The target was a bacterial Zn-ribbon domain-containing OB-fold protein.

Target sequence: MITNMNIREILKQKLGCKDEDFDRPMPVPAPWSMPFWDAARKRKLVLKKCTCCGHIDHPPYLYCTSCSEEECEWIEASGKATLYAYAVNVYGVPFAFMEDLPYVLALVDLPEGPRMISNIVGCDPKDLKNGMELKVVFDDVSPEITLPKWKPVSK

Starting minibinder sequence: GPRKLTLWQYAILYNLLGMLANPEKYTIQELKNQVALAQAIAGPEHRRMMAALRELERLLDDPDGPGFDERVAAATARFERALDEAARQ

Backbone model:
Amino acid sequence: MITNMNIREILKQKLGCKDEDFDRPMPVPAPWSMPFWDAARKRKLVLKKCTCCGHIDHPPYLYCTSCSEEECEWIEASGKATLYAYAVNVYGVPFAFMEDLPYVLALVDLPEGPRMISNIVGCDPKDLKNGMELKVVFDDVSPEITLPKWKPVSK
Amino acid sequence: GPRKLTLWQYAILYNLLGMLANPEKYTIQELKNQVALAQAIAGPEHRRMMAALRELERLLDDPDGPGFDERVAAATARFERALDEAARQ
């Protein structure tokens, strides 16, 4: 009765989900977010920028969270970030990429403004420190979906 | 109504609840990190959940403050109620 199994049982009780739901993580791209997903497949990180106030949201919402306007442009991000917060071995995550342990869930701050929930890869989690510099990498998690993830900048 | 959360988002949120039930097993920074992740997941639309998470963050910034254990327990109970309400939607 270890941590991941405890979380699965809680979720089955609270949400009525089944064991099969844990085997197929499903990012479901919204229509207004398709440029983000299209760019990720081409190994580019793009961000949705409000043309009214300049605010950049991530994840991309239909309406700007700052001024509520819908009109936007998509800008290419630098691919740089800093580590704000992280958790190692996040329990109950039913993804195929759980094969790539240790699993590190992170909040990363982009110089373009937004804070992004993503993963840290390519390092021993013991070497992670908040504030460290990160570079984007792209992971083909399914034939249809590529996710931006982050790795420490080599020195 | 607030945006529905995914299965794995609920997994992260319920994991925080479990950590708060055994806070002595974690450093203050570990708890703060998990609260920050939970805030990013809940977002501004889940207002009751966010209010509880902001109180937890405030308390974790001052763990030597008066009534810390009792205040954390109270904020955790509010977080749990808000989380369970969201899960029932």

All structures and binding effects here were predicted by computer, and none was measured.

The first round changed the binder's L to I at position 7 and N to Q at position 15, both in helix 1. L7 had rested against target L11, C17, D21 and F22, and N15 against target Y91. Carrying these replacements, the binder improved in predicted binding and became the parent, the design on which further changes were built. Binder I7 let go of L11, while Q15 reached target I7 and V90 and hydrogen-bonded to the Y91 backbone. The longer amide may have helped, though neither replacement was tested alone.

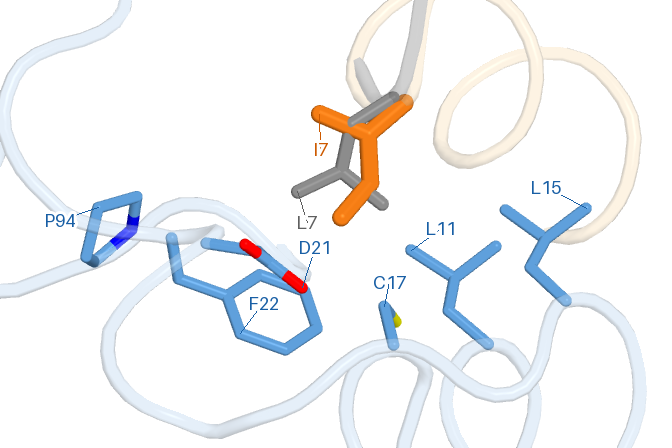
L to I at position 7 near target C17, D21 and F22, with the old side chain gray, the new one orange and target residues blue. Throughout, dashed lines are the polar contacts of just the one model drawn; some don't hold up in repeat predictions, and the text doesn't count them.

Next came I to S at position 7 and A to V at position 36. The isoleucine had touched target C17, D21 and F22, while A36, in helix 2, grazed target Y84, A85 and L107. The pair rendered the binder less potent in predicted binding. S7 traded its packing for a hydrogen bond to the D21 backbone, and V36 settled against Y84 and A85. Binder Q15 and N33 lost their bonds to the target backbone, suggesting a poorer fit along both helices.

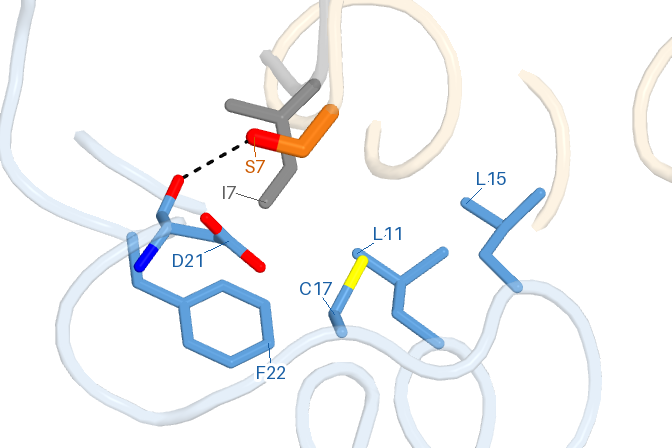
I to S at position 7, near target C17, D21 and F22.

Round three changed helix 1: W to L at position 8, Y to W at position 14 and G to W at position 18. W8 had touched target F22, P25 and G92 through P94, Y14 had met target I10, L11 and K14, and G18 had no lasting partner. The predicted outcome was a decline. L8 moved to target F95 and F97, W14 to I2 and I10, and W18 to I2 and M5. These nonpolar contacts apparently could not make up for the lost packing and hydrogen bonds.

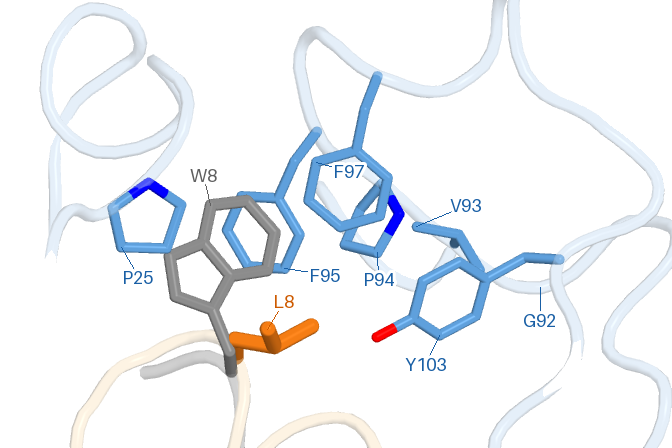
W to L at position 8, near target P25, P94, F95 and F97.

Round four tried A to E at position 11 and E to M at position 80. A11 had brushed target I7, L11 and Y91, while E80, in helix 4, was unengaged. With this pair, predicted binding was about the same as the parent's, and the parent stayed. E11 formed a salt bridge with target R8, and M80 found no partner. Binder W8 lost target F22, V93 and P94, perhaps cancelling the gain.

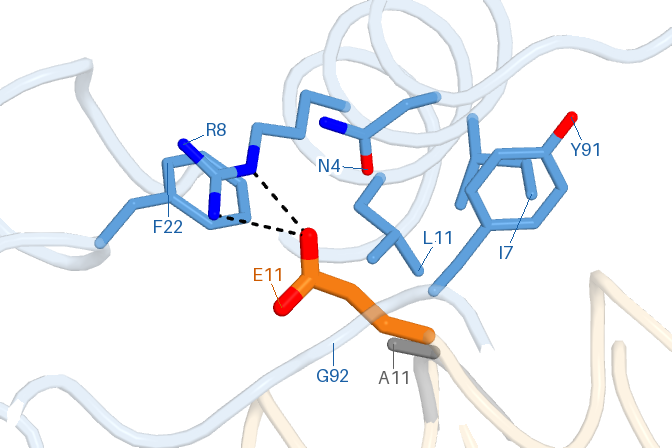
A to E at position 11, near target R8, L11 and Y91.

The fifth round combined Y to S at position 14, A to E at position 21 and N to R at position 33. Y14 had lain along target I10, L11 and K14, and A21 was free. N33, in helix 2, had touched target A85 and hydrogen-bonded to N130 and the Y86 backbone. The replacements made computed binding far weaker. The binder shifted, with S14 and E21 unengaged and R33 bonded to the target's Y84 backbone. Losing either the aromatic ring or the compact amide could have been responsible.

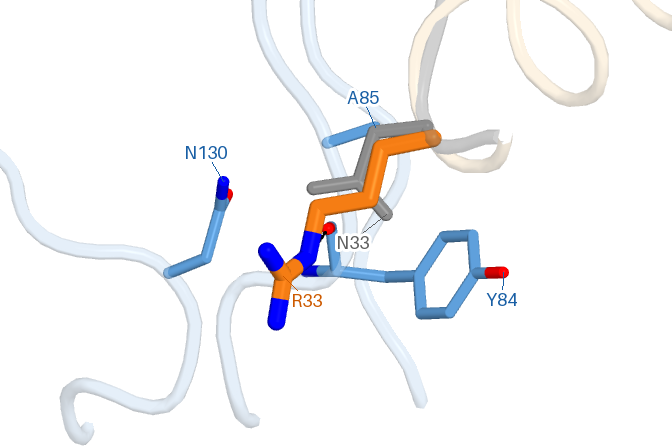
N to R at position 33 near target Y84, A85 and N130, with the old binder laid onto the new pose.

Round six changed Q to E at position 15 and N to H at position 33, residues that had bonded to the target backbone at Y91 and Y86, respectively. The result was a steep predicted decline. The binder could not be placed reliably, so its contacts were unknown. Glutamate lacks an amide's hydrogen-bond donor and histidine is bulkier than asparagine, and either might have mattered.

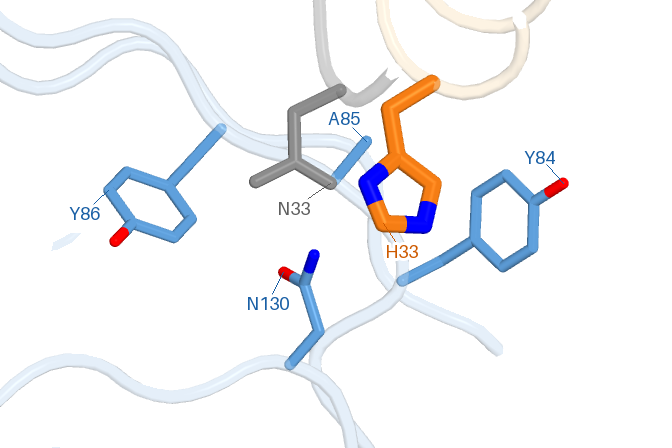
N to H at position 33, near target A85, Y86 and N130.

Round seven paired A to E at position 11, beside target I7, L11 and Y91, with I to L at position 12, which had touched target V90 and L105. Carrying both, the binder was essentially unchanged in modelled binding and was set aside. E11 again paired with target R8, but L12 only skimmed L105 and binder W8 lost packing, suggesting another even trade.

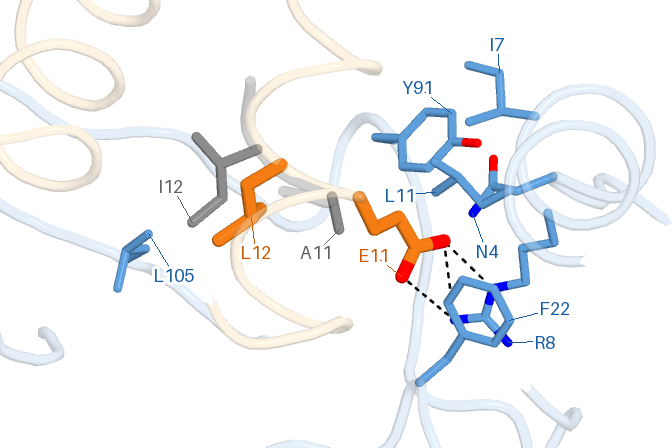
A to E at position 11 and I to L at position 12, near target R8, Y91 and L105.

Round eight introduced A to L at position 11, in light contact with target I7, L11 and Y91, and A to M at position 21, which had no partner. These left the binder far less potent in the prediction. L11 of the binder pressed against target I7, L11 and G92, while M21 stayed free. Binder W8 and Y14 both lost contacts, so the branched leucine may have displaced its neighbors.

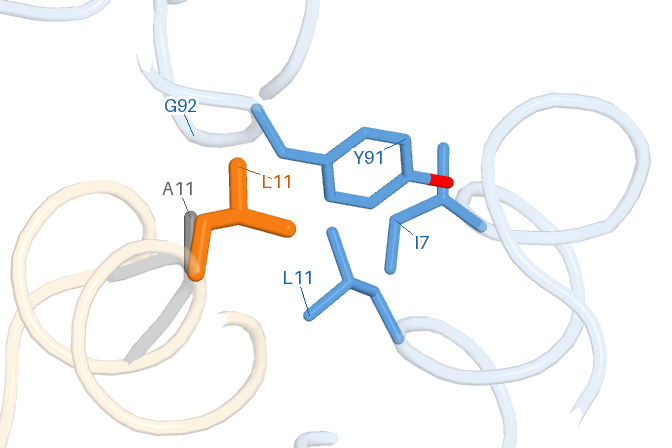
A to L at position 11, near target I7, L11, Y91 and G92.

Round nine altered helix 2, with A to V at position 36 and I to L at position 41. A36 had grazed target Y84, A85 and L107, and I41 target I117. Predicted binding declined. V36 packed against Y84 and A85, and L41 brushed target L105 and I117. The contacts did not explain the loss, although V36 had now appeared in two weaker designs.

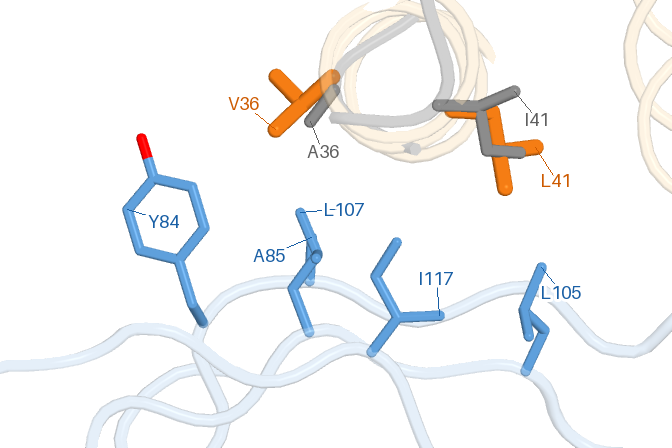
A to V at position 36 and I to L at position 41, near target Y84, A85 and I117.

The tenth round brought A to E at position 11, M to R at position 19 and E to M at position 80. Only A11 had been in contact, lightly, with target I7, L11 and Y91. With all three, the binder improved in predicted binding and became the new parent. E11 paired with target R8, M80 stayed free, and R19, in helix 1, hydrogen-bonded to the backbone of target V88 and N89. Round four had lacked only R19, pointing to arginine as the difference, probably because its long side chain could reach backbone carbonyls.

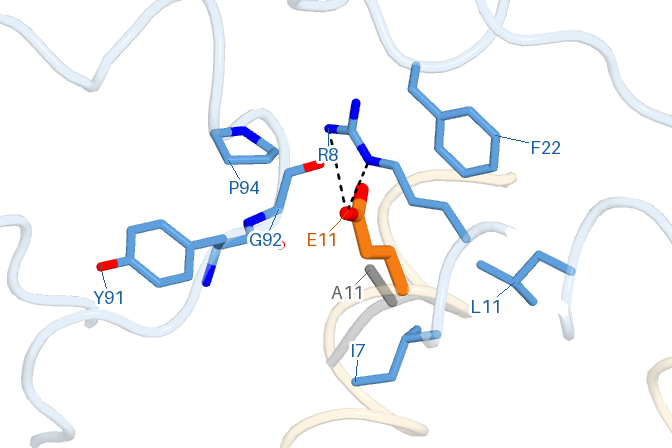
A to E at position 11, near target R8, L11 and Y91.

Round eleven tried Q to G at position 15 and A to E at position 21. Q15 had touched target I7, V90 and Y91, while A21 was unengaged. The pair rendered the binder neither clearly more nor less potent in predicted binding, and was not kept. G15 only grazed target I7, and E21 target I2. The bond to Y91 seemed dispensable here, perhaps because binder R19 now held the same loop.

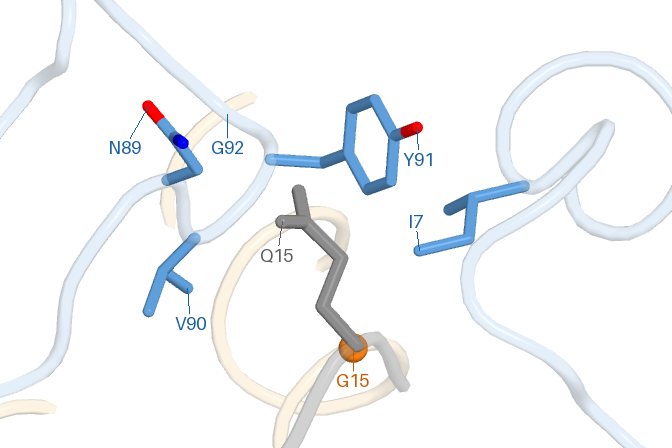
Q to G at position 15, near target I7, V90 and Y91.

Round twelve changed residues with no lasting target contact: A to E at position 21, P to F at position 23 and Q to A at position 34. The computed outcome was little change, and the parent stayed. The new side chains were equally unengaged, which likely explained the tolerance.

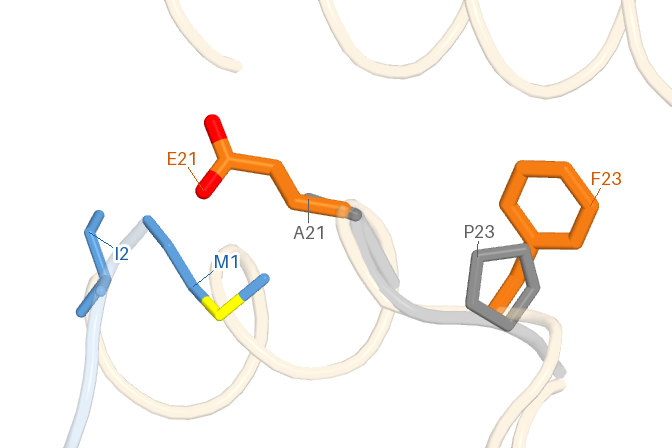
A to E at position 21 and P to F at position 23, with target M1 and I2.

Then came R to I at position 19, which had bonded to target V88 and N89, and A to Q at position 21, which was free. Carrying these, the binder was impaired in predicted binding. Q21 touched target M1 and bonded to the I2 backbone, but I19 found no partner. Isoleucine's side chain cannot donate hydrogen bonds, so the loss fitted the inferred role of arginine.

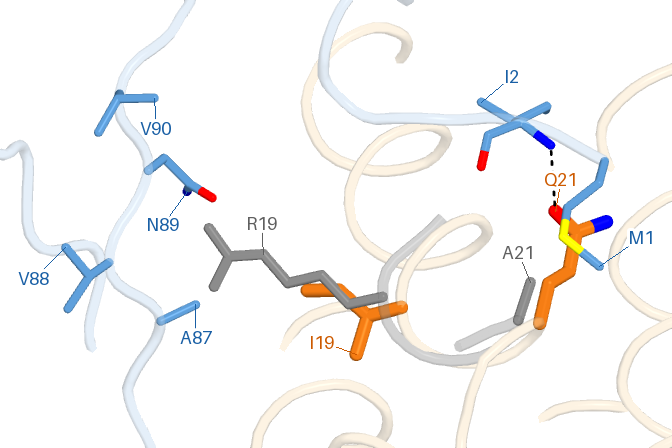
R to I at position 19 and A to Q at position 21, with target M1, I2, V88 and N89.

Round fourteen combined R to S at position 3, I to Y at position 12 and Y to W at position 14. R3 had brushed target Y61, I12 had met target V90, G92 and L105, and Y14 had covered target I7, I10, L11 and K14. The replacements made expected binding far weaker. No dependable complex emerged, and the larger rings may have crowded the interface.

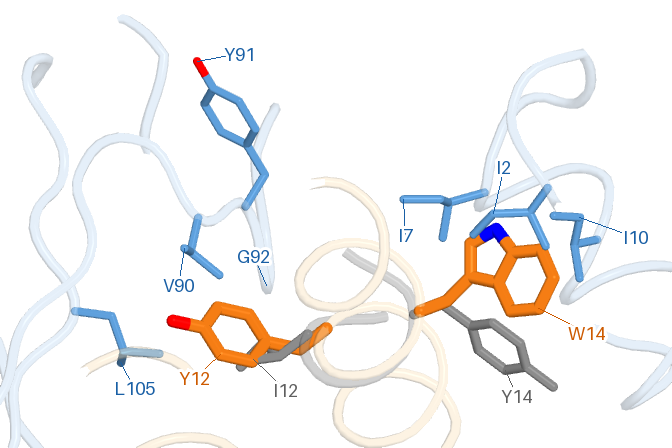
Y to W at position 14 and I to Y at position 12, laid onto the parent's pose near target I7, I10, V90 and L105.

Round fifteen changed A to E at position 21, P to G at position 44 and R to E at position 54, none in steady contact with the target. The predicted outcome was a sharp decline, with no reliable placement and so no contacts to explain it. E21 had been tolerated in rounds eleven and twelve, so a looser loop at G44 or the reversed charge in helix 3 may have unsettled the binder's fold.

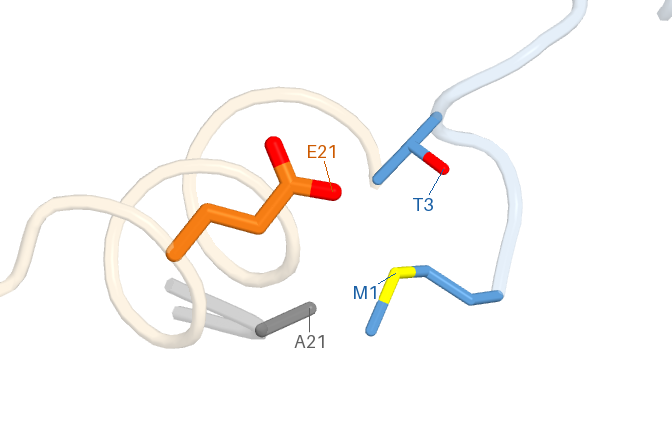
A to E at position 21, laid onto the parent's pose with target M1 and T3.

Round sixteen tried E to R at position 11 and L to M at position 37. E11 had paired with target R8, and L37 had lain across target Y86, A87 and L105 through L107. With these replacements, the binder fell below the parent in predicted binding. R11 bonded to the target's V93 backbone but lost the salt bridge, and M37 lost A87. Charge repulsion or poorer packing could have contributed.

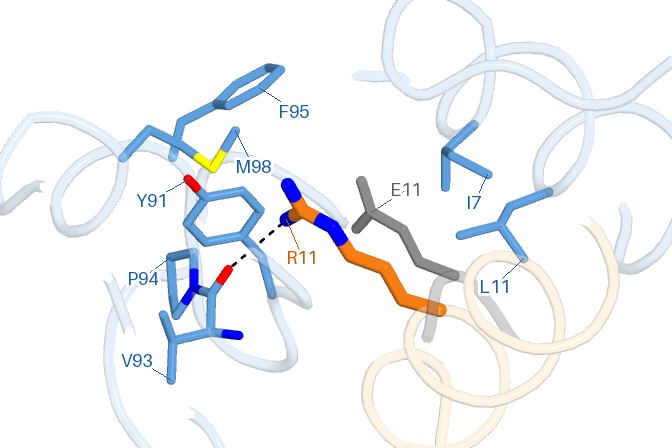
E to R at position 11, near target I7, L11, Y91 and V93.

The best design came from round ten and was predicted to bind far better than the start. It carried L to I at position 7, A to E at position 11, N to Q at position 15, M to R at position 19 and E to M at position 80.

Final sequence: GPRKLTIWQYEILYQLLGRLANPEKYTIQELKNQVALAQAIAGPEHRRMMAALRELERLLDDPDGPGFDERVAAATARFMRALDEAARQ

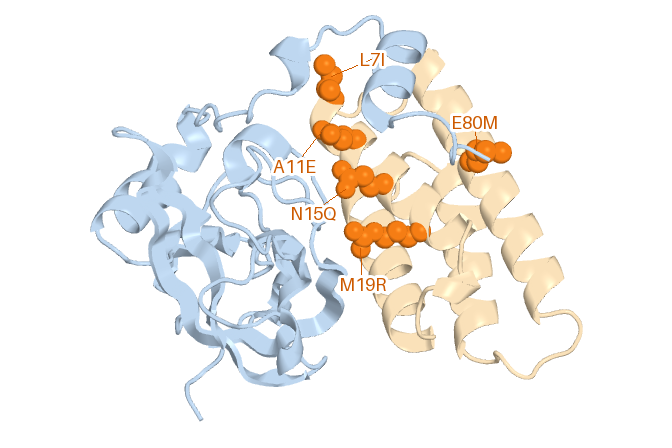
The final complex, with the target pale blue, the binder pale orange and side chains that differ from the start as orange spheres.

Overall, the predictions favored nonpolar and aromatic side chains along binder helix 1, with I7, W8, Y10, I12 and Y14 covering the target's N-terminal region and V90 loop. On helix 2, they favored an amide at position 33, a small residue at 36, and nonpolar L37, A40 and I41 against the target's strands. The clearest gain came from binder R19 bonding to the target backbone. Acidic E11 and D84 complemented target R8 and K14, though E11 brought no evident gain without R19, and Q15 appeared replaceable with it. Judging from combined replacements, the predictions disfavored serine at 7, leucine or arginine at 11, a large ring at 12, replacing W8, Y14 or N33, and changing P44 and R54 together, even though neither held the target.